Nanobody substitutions against a bacterial cupin type-2 domain-containing protein

The target was a bacterial cupin type-2 domain-containing protein: MNPVNANIFKNIPDQLPEELIECIFKRDNIQIERIISQGHITPAGQWYDQDWDEWIMLLQGEATLLYEKDRQTFHLIAGDYLLIPAHTRHRVEWTPPGLHTIWLAAHLR

The starting nanobody, numbered sequentially along its chain, was: QVQLVESGGGLVQAGGSLRLSCAASGSDVSTVHVGWYRQAPGKQRELVAAILISGNIYYADSVKGRFTLSRDNAKNTVYLQMNSLKPEDTAVYYCNVYDGDDYWGQGTQVTVSS

Here is the predicted structure of the unmutated complex.
């Protein structure tokens, strides 16, 4: 794999009809993604529930994340990070409409 | 039960100014995300300016330097000062608050004549 220096804040379309998820780097046990939300949320009635840990960091914008257990809510701003353990049902409740919210996610297997 | 009432719209000549107000009840504007959006006929609603939960203020490139967003916490009111108005600013302007859910006002019309 060729090394590439890149900027996570560049090459973002102005309008996103759905959340943009792009793989930056992948190996057998790790996948790193850029995720860009623009008012997108987890669809009603749906939850993420993964067999692996996910580390996330918010780089721009803000978001509300919800864990199903005890309805624990996280309000994330730029610079915040969170480890979502395996088998933790979670959903994105809100990202600001019209604003690019930029996430860095690491899936750890 | 969040209610948002926009006011201050109207007809103004290009180069003029208007101040929009969004009076909130049922939510404390000092502790939540607050935004102004606009929608011109035949176009999608677009973000104009917002106060993020962090306290940072975002402006769309098309209004930066001309519009100023502020809030008066004692009156639980958010203002959008719009200077150097252009015909392209003609739209219905909506106040938005996120406080566990999205809340929207009914909108106020801004019309900028050339």
């Amino acid at each position: 794999m060729n090394p590439v220096n890149a900027n996570i804040f560049k090459n973002i379309p102005d309008q996103l009809p759905e959340e943009l998820i792009e793989c930056i780097f992948k190996r057998d046990n790790i996948q790193i993604e850029r995720i860009i939300s623009q008012g997108h949320i987890t669809p009603a009635g749906q939850w993420y529930d993964q067999d692996w840990d996910e580390w996330i960091m918010l780089l721009q914008g803000e978001a509300t994340l919800l864990y199903e257990k005890d309805r624990q809510t996280f309000h994330l701003i730029a610079g915040d990070y969170l480890l979502i353990p395996a088998h933790t049902r979670h959903r994105v409740e809100w990202t600001p409409p019209g604003l690019h919210t930029i996430w860095l996610a690491a899936h750890l297997r | 039960q969040v209610q948002l009432v926009e006011s201050g719209g109207g007809l103004v000549q290009a180069g003029g100014s208007l101040r929009l107000s969004c009076a909130a009840s049922g939510s404390d504007v000092s502790t939540v995300h607050v935004g102004w959006y606009r929608q011109a006929p035949g176009k999608q609603r677009e973000l104009v300016a917002a106060i993020l939960i962090s306290g940072n203020i975002y402006y769309a490139d098309s209004v930066k330097g001309r519009f100023t967003l502020s809030r008066d916490n004692a009156k639980n009111t958010v203002y959008l000062q719009m200077n150097s108005l252009k015909p392209e600013d003609t739209a219905v302007y909506y106040c938005n608050v996120y406080d566990g859910d999205d809340y929207w006002g009914q909108g106020t019309q801004v019309t900028v004549s050339s």

All structures and binding outcomes here were predicted, not measured.

The first variant carried H33V in CDR1, and computed binding went down. The binder's His33 had hydrogen-bonded to target Glu62 and rested against target Trp94 and Pro96, whereas valine reached only Trp94. The pose shifted, separating binder Leu52 from target Leu99 and costing binder Ile53 its packing against Glu62. Valine was probably too short to span this surface, and the starting design remained the incumbent.

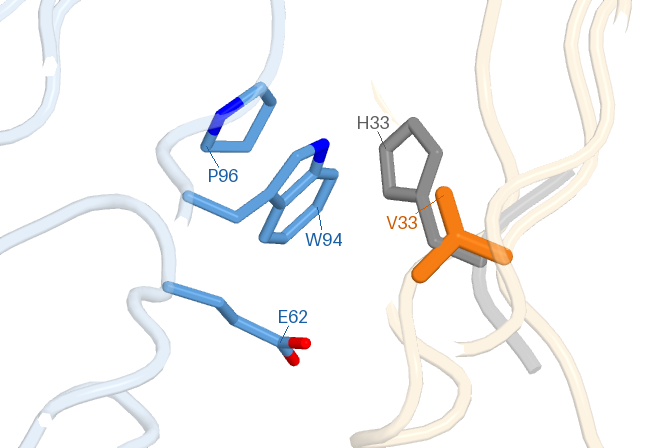
H33V beside target Glu62, Trp94 and Pro96, with the old side chain in gray, the new one in orange and target residues in blue. The close-ups each come from a single predicted structure, whose polar contacts are dashed; only those that persist from model to model count as bonds in the text.

Y98F in CDR3 was predicted to impair binding. Phenylalanine lacks only the tyrosine hydroxyl, and either ring lay against target Trp94. Elsewhere, target Glu62 lost its hydrogen bond to binder His33 and gained one to the backbone of binder Ser54. That exchange did not clearly explain the decline. Tyr98 was kept.

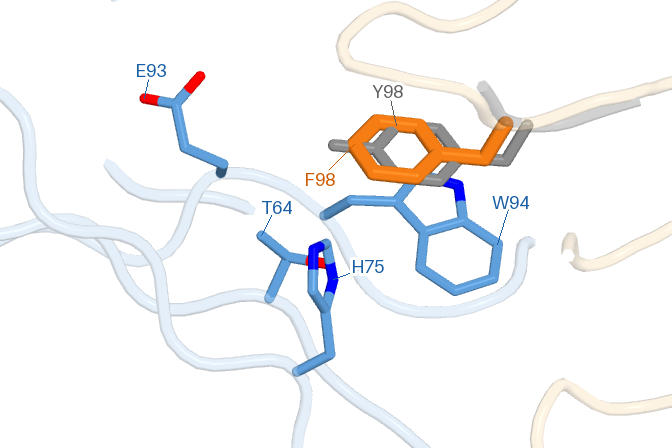
Y98F with target Thr64, His75, Glu93 and Trp94.

D102V, also in CDR3, left computed binding about the same. The aspartate had only grazed target Trp94 and Pro97, and valine grazed Trp94 alone. Exchanging a charge for a hydrophobic group apparently mattered little at the rim of the interface, so the incumbent stayed.

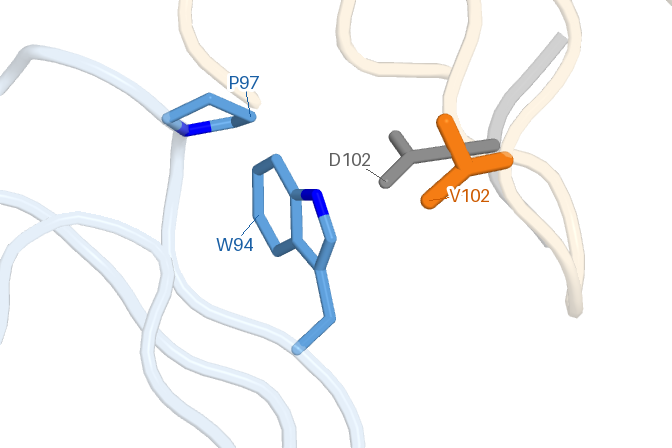
D102V with target Trp94 and Pro97.

I53V/D102T was superior by the score and became the incumbent. In CDR2, Val53 preserved the backbone hydrogen bond and packing that isoleucine had made with target Glu62, and it also met target His75 and Ile77. The smaller side chain may have let the loop settle closer. Binder Thr102 merely brushed target Trp94. The new contacts were at position 53, but neither substitution was tested alone, so the gain belonged to the pair.

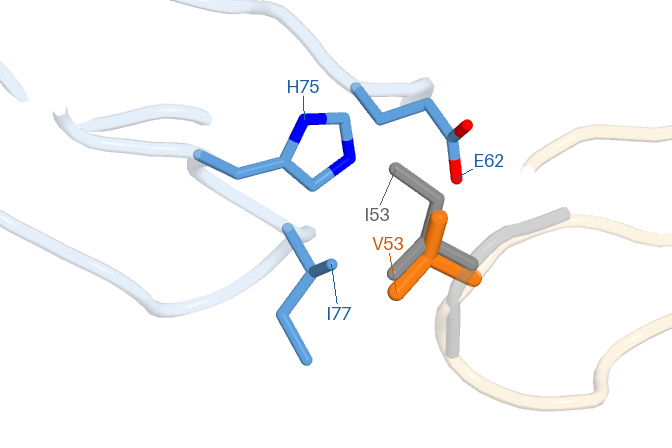
I53V with target Glu62, His75 and Ile77.

On that background, H33Y was predicted to improve binding and was carried forward. Tyrosine gave up the histidine's hydrogen bond to target Glu62 while staying against target Trp94 and Pro96. Aromatic rings pair well with both tryptophan and proline, and the larger ring plausibly covered them well enough to outweigh the lost polar contact.

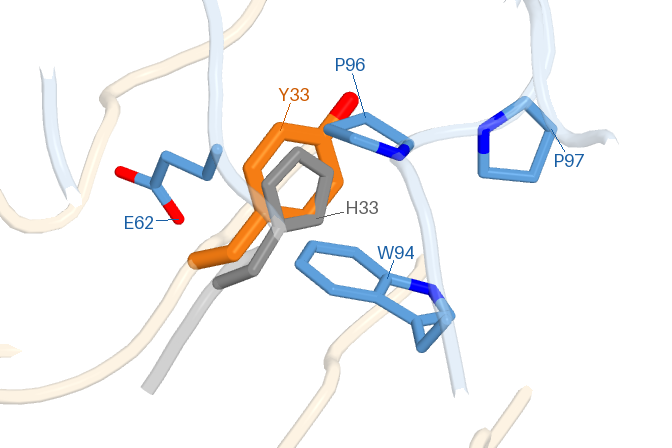
H33Y with target Glu62, Trp94, Pro96 and Pro97.

With L52S/V53I, the modelled interface deteriorated sharply. Binder Leu52 had nestled against target Gly61, Glu62 and Leu99, but the small, polar serine hardly reached even Glu62. The restored Ile53 held only target His75, losing Ile77 and both the packing and backbone hydrogen bond at Glu62. A new hydrogen bond from binder Tyr98 to target Thr64 did not compensate. Removing leucine's bulk may have loosened CDR2, though the two effects could not be separated. Both substitutions were dropped.

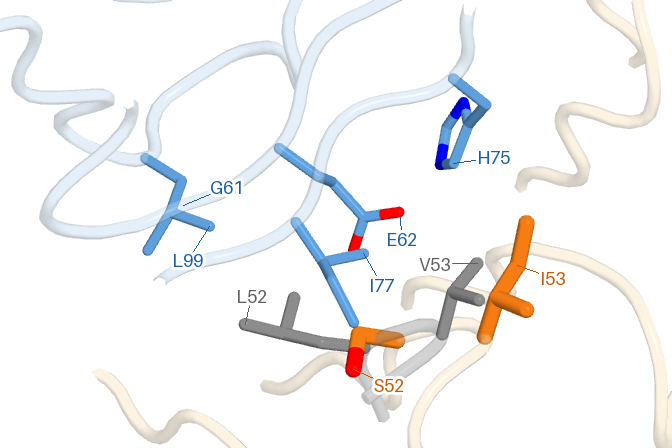
L52S/V53I with target Gly61, Glu62, His75, Ile77 and Leu99.

Y33I was far inferior to the incumbent by the score. The nanobody adopted a different pose, in which Ile33 lay against target Phe74 instead of the Trp94 and Pro96 that tyrosine had covered. Hydrophobicity alone seemed insufficient to hold this position on its original patch.

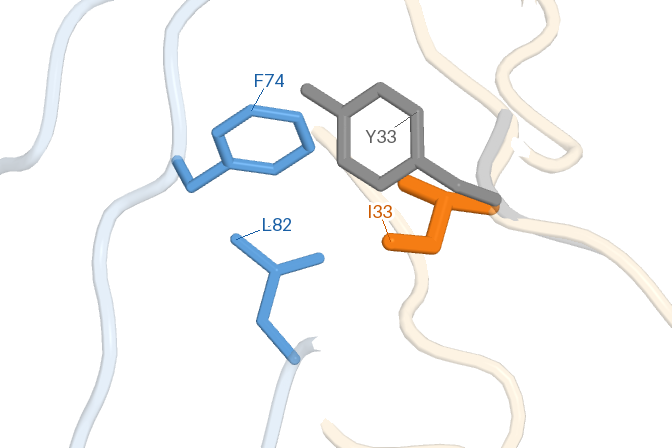
Y33I with target Phe74 and Leu82, the old binder superimposed on the new pose.

The predicted effect of Y33R was strongly negative. The nanobody could not be placed reliably, so there were no new contacts to interpret. A flexible, charged arginine was presumably a poor replacement for a rigid ring against target Trp94 and Pro96, even with the acidic Glu62 nearby. Tyr33 stayed.

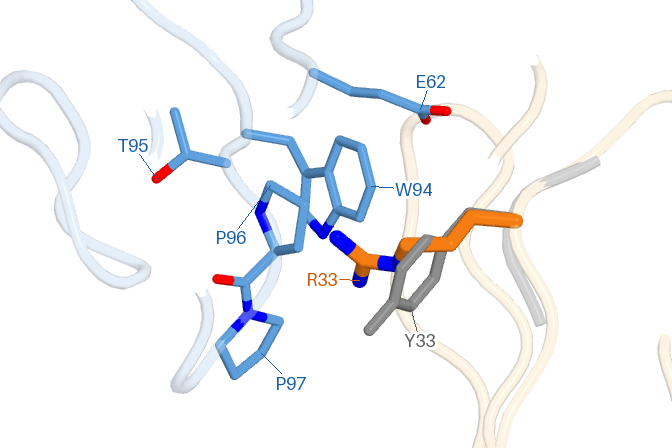
Y33R overlaid on the earlier design's pose, with target Glu62, Trp94, Thr95, Pro96 and Pro97.

Computed binding went down with L52I, which was not kept. Leucine's close contacts with target Gly61, Glu62 and Leu99 all became marginal. Isoleucine has the same volume but branches nearer the backbone, so the loss suggested that shape and reach mattered here.

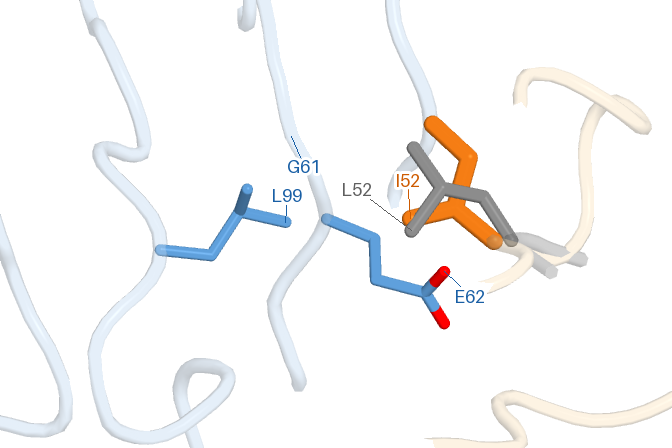
L52I with target Gly61, Glu62 and Leu99.

T102I was roughly level with the incumbent by the score. Isoleucine made firm contact with target Trp94, which threonine had only skimmed, yet the added packing brought no clear benefit. This matched the earlier indifference to valine at this position, and Thr102 remained.

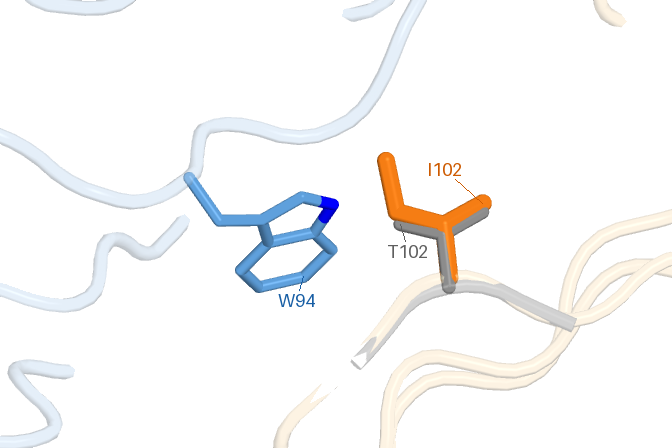
T102I with target Trp94.

N56E in CDR2 had a positive predicted effect and gave the new incumbent. Neither asparagine nor glutamate made a persistent contact with the target, so the contacts did not explain the gain. Longer-range electrostatics or an effect on loop conformation were possible, but neither was demonstrated.

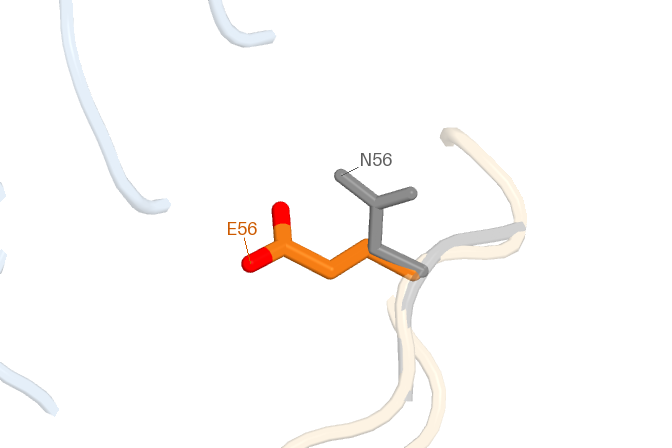
N56E, with no target residue near enough to be drawn.

L52I was then tried with Glu56 in place and was predicted to impair binding again. As before, isoleucine made only glancing contact with target Gly61, Glu62 and Leu99, where leucine had fitted closely. The repeat strengthened the inference that this spot favored leucine's shape, and Leu52 was retained.

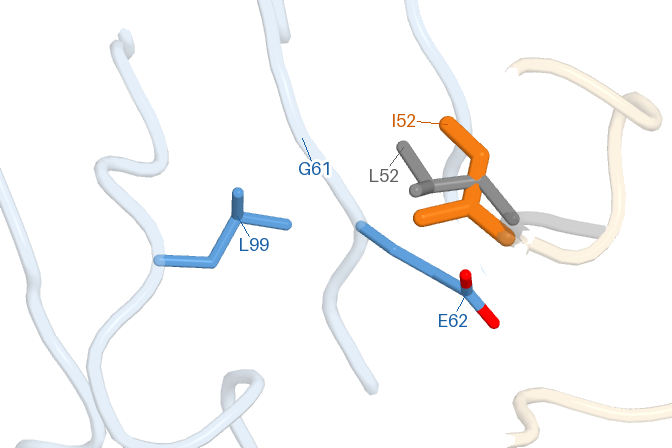
L52I beside target Gly61, Glu62 and Leu99.

S54V in CDR2 was inferior by the score and was discarded. Serine and valine both sat against target Ile77, leaving no obvious explanation in the contacts. Valine might have looked a natural partner for isoleucine, but its branched side chain may have suited this loop less well than a small, polar one.

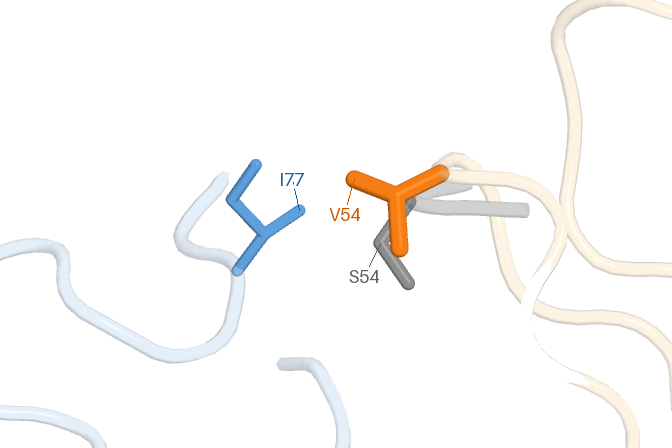
S54V with target Ile77.

Y33L sent computed binding down steeply. In the incumbent, Tyr33 lay against target Glu62, Trp94 and Pro96, but with leucine no dependable binding orientation emerged. After valine and isoleucine, this was further evidence that an aliphatic side chain could not stand in for a flat ring here.

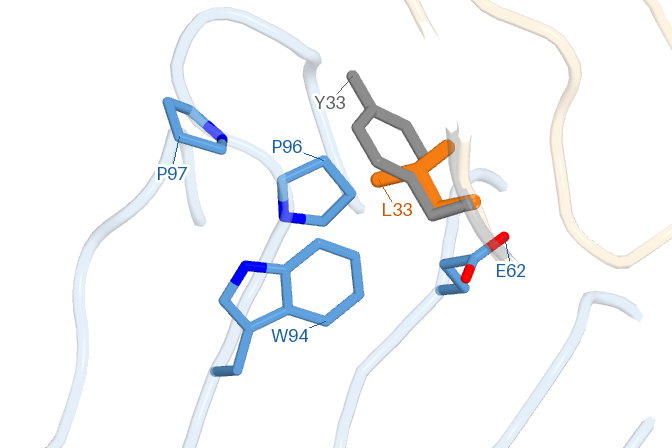
Y33L overlaid on the earlier design's pose, with target Glu62, Trp94, Pro96 and Pro97.

V53Y/Y98L was predicted to impair binding severely and was not adopted. Binder Val53 had fitted against target Glu62, His75 and Ile77, and binder Tyr98 against target Thor64, His75 and Trp94. The variant's placement was too uncertain to assign contacts. Tyrosine may have crowded position 53, or leucine may have left too little surface at position 98, but the paired change could not distinguish these explanations.

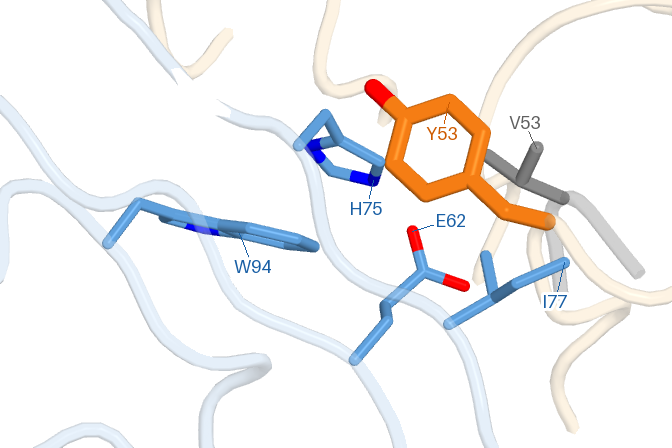
V53Y overlaid on the earlier design's pose, with target Glu62, His75, Ile77 and Trp94.

Y33R/V53K was far inferior by the score. The original residues had both contacted target Glu62, yet putting positive charges in their place produced no trustworthy complex. The neighboring target residues Trp94, Pro96 and Ile77 probably called for snug nonpolar packing more than charge pairing. Y33R had already been very damaging alone, so the lysine's contribution remained unknown, and the incumbent stood.

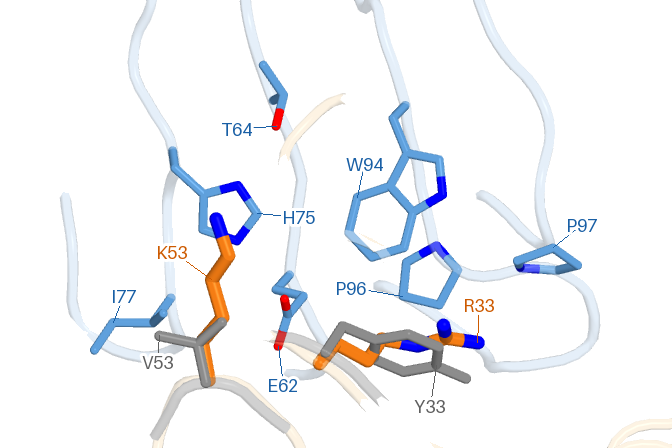
Y33R/V53K overlaid on the earlier design's pose, with target Glu62, Thr64, His75, Ile77, Trp94, Pro96 and Pro97.

Y33Q had a large negative predicted effect. Tyrosine's contacts with target Glu62, Trp94 and Pro96 gave way to a model with no well-defined docking arrangement. Glutamine can mimic some of histidine's hydrogen bonding but has no ring, which again pointed to the aromatic face as the useful feature.

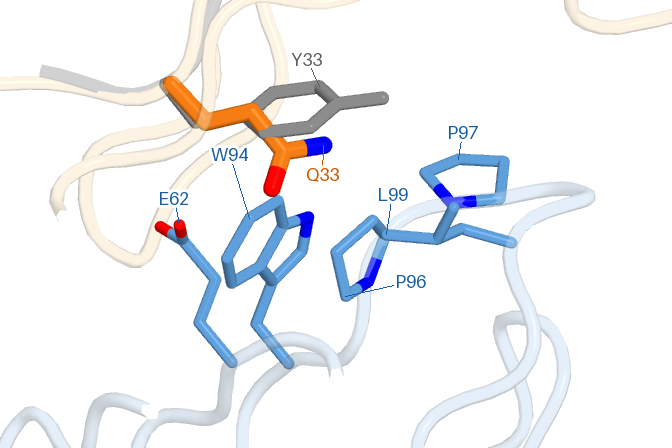
Y33Q overlaid on the earlier design's pose, with target Glu62, Trp94, Pro96, Pro97 and Leu99.

The best design overall was H33Y/I53V/N56E/D102T, which had a confidently modelled interface and was far superior to the start by the score. Its sequence was: QVQLVESGGGLVQAGGSLRLSCAASGSDVSTVYVGWYRQAPGKQRELVAAILVSGEIYYADSVKGRFTLSRDNAKNTVYLQMNSLKPEDTAVYYCNVYDGDTYWGQGTQVTVSS

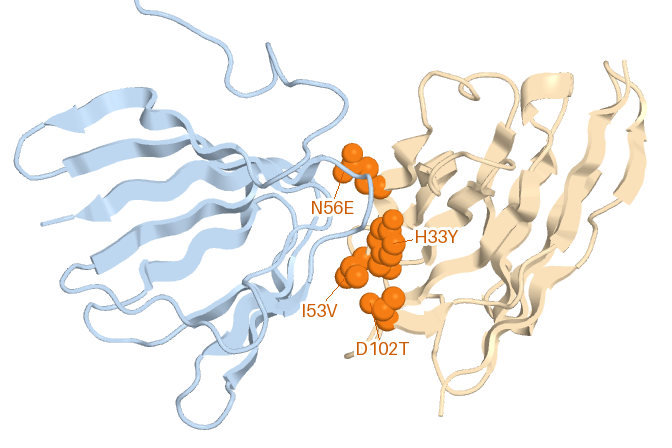
The whole final complex, with the target in pale blue, the binder in pale orange and side chains that differ from the start as orange spheres.

Taken together, the predictions favored aromatic rings around target Trp94. Binder Tyr33 covered it along with Glu62 and Pro96, while binder Tyr98 covered it along with the strand residues Thor64 and His75 and outperformed phenylalanine. In CDR2, they favored leucine at 52 against target Gly61, Glu62 and Leu99, a compact valine at 53 with its backbone hydrogen-bonded to Glu62, and a small serine at 54 beside target Ile77.

The target's Pro97 to Leu99 loop was also held by binder residues that were never varied. Framework Tyr37 lay against Pro97 and hydrogen-bonded to its backbone, framework Leu47 met Gly98 and Leu99, and CDR2 Tyr58 met Leu99. Glutamate was preferred over asparagine at binder position 56 for unclear reasons, and position 102 tolerated several side chains.

The predictions argued most strongly against any of the non-aromatic residues tried at binder position 33. They also disfavored beta-branched residues at 52 and 54 and, on evidence from paired substitutions only, serine at 52, bulky or positively charged residues at 53, and leucine at 98.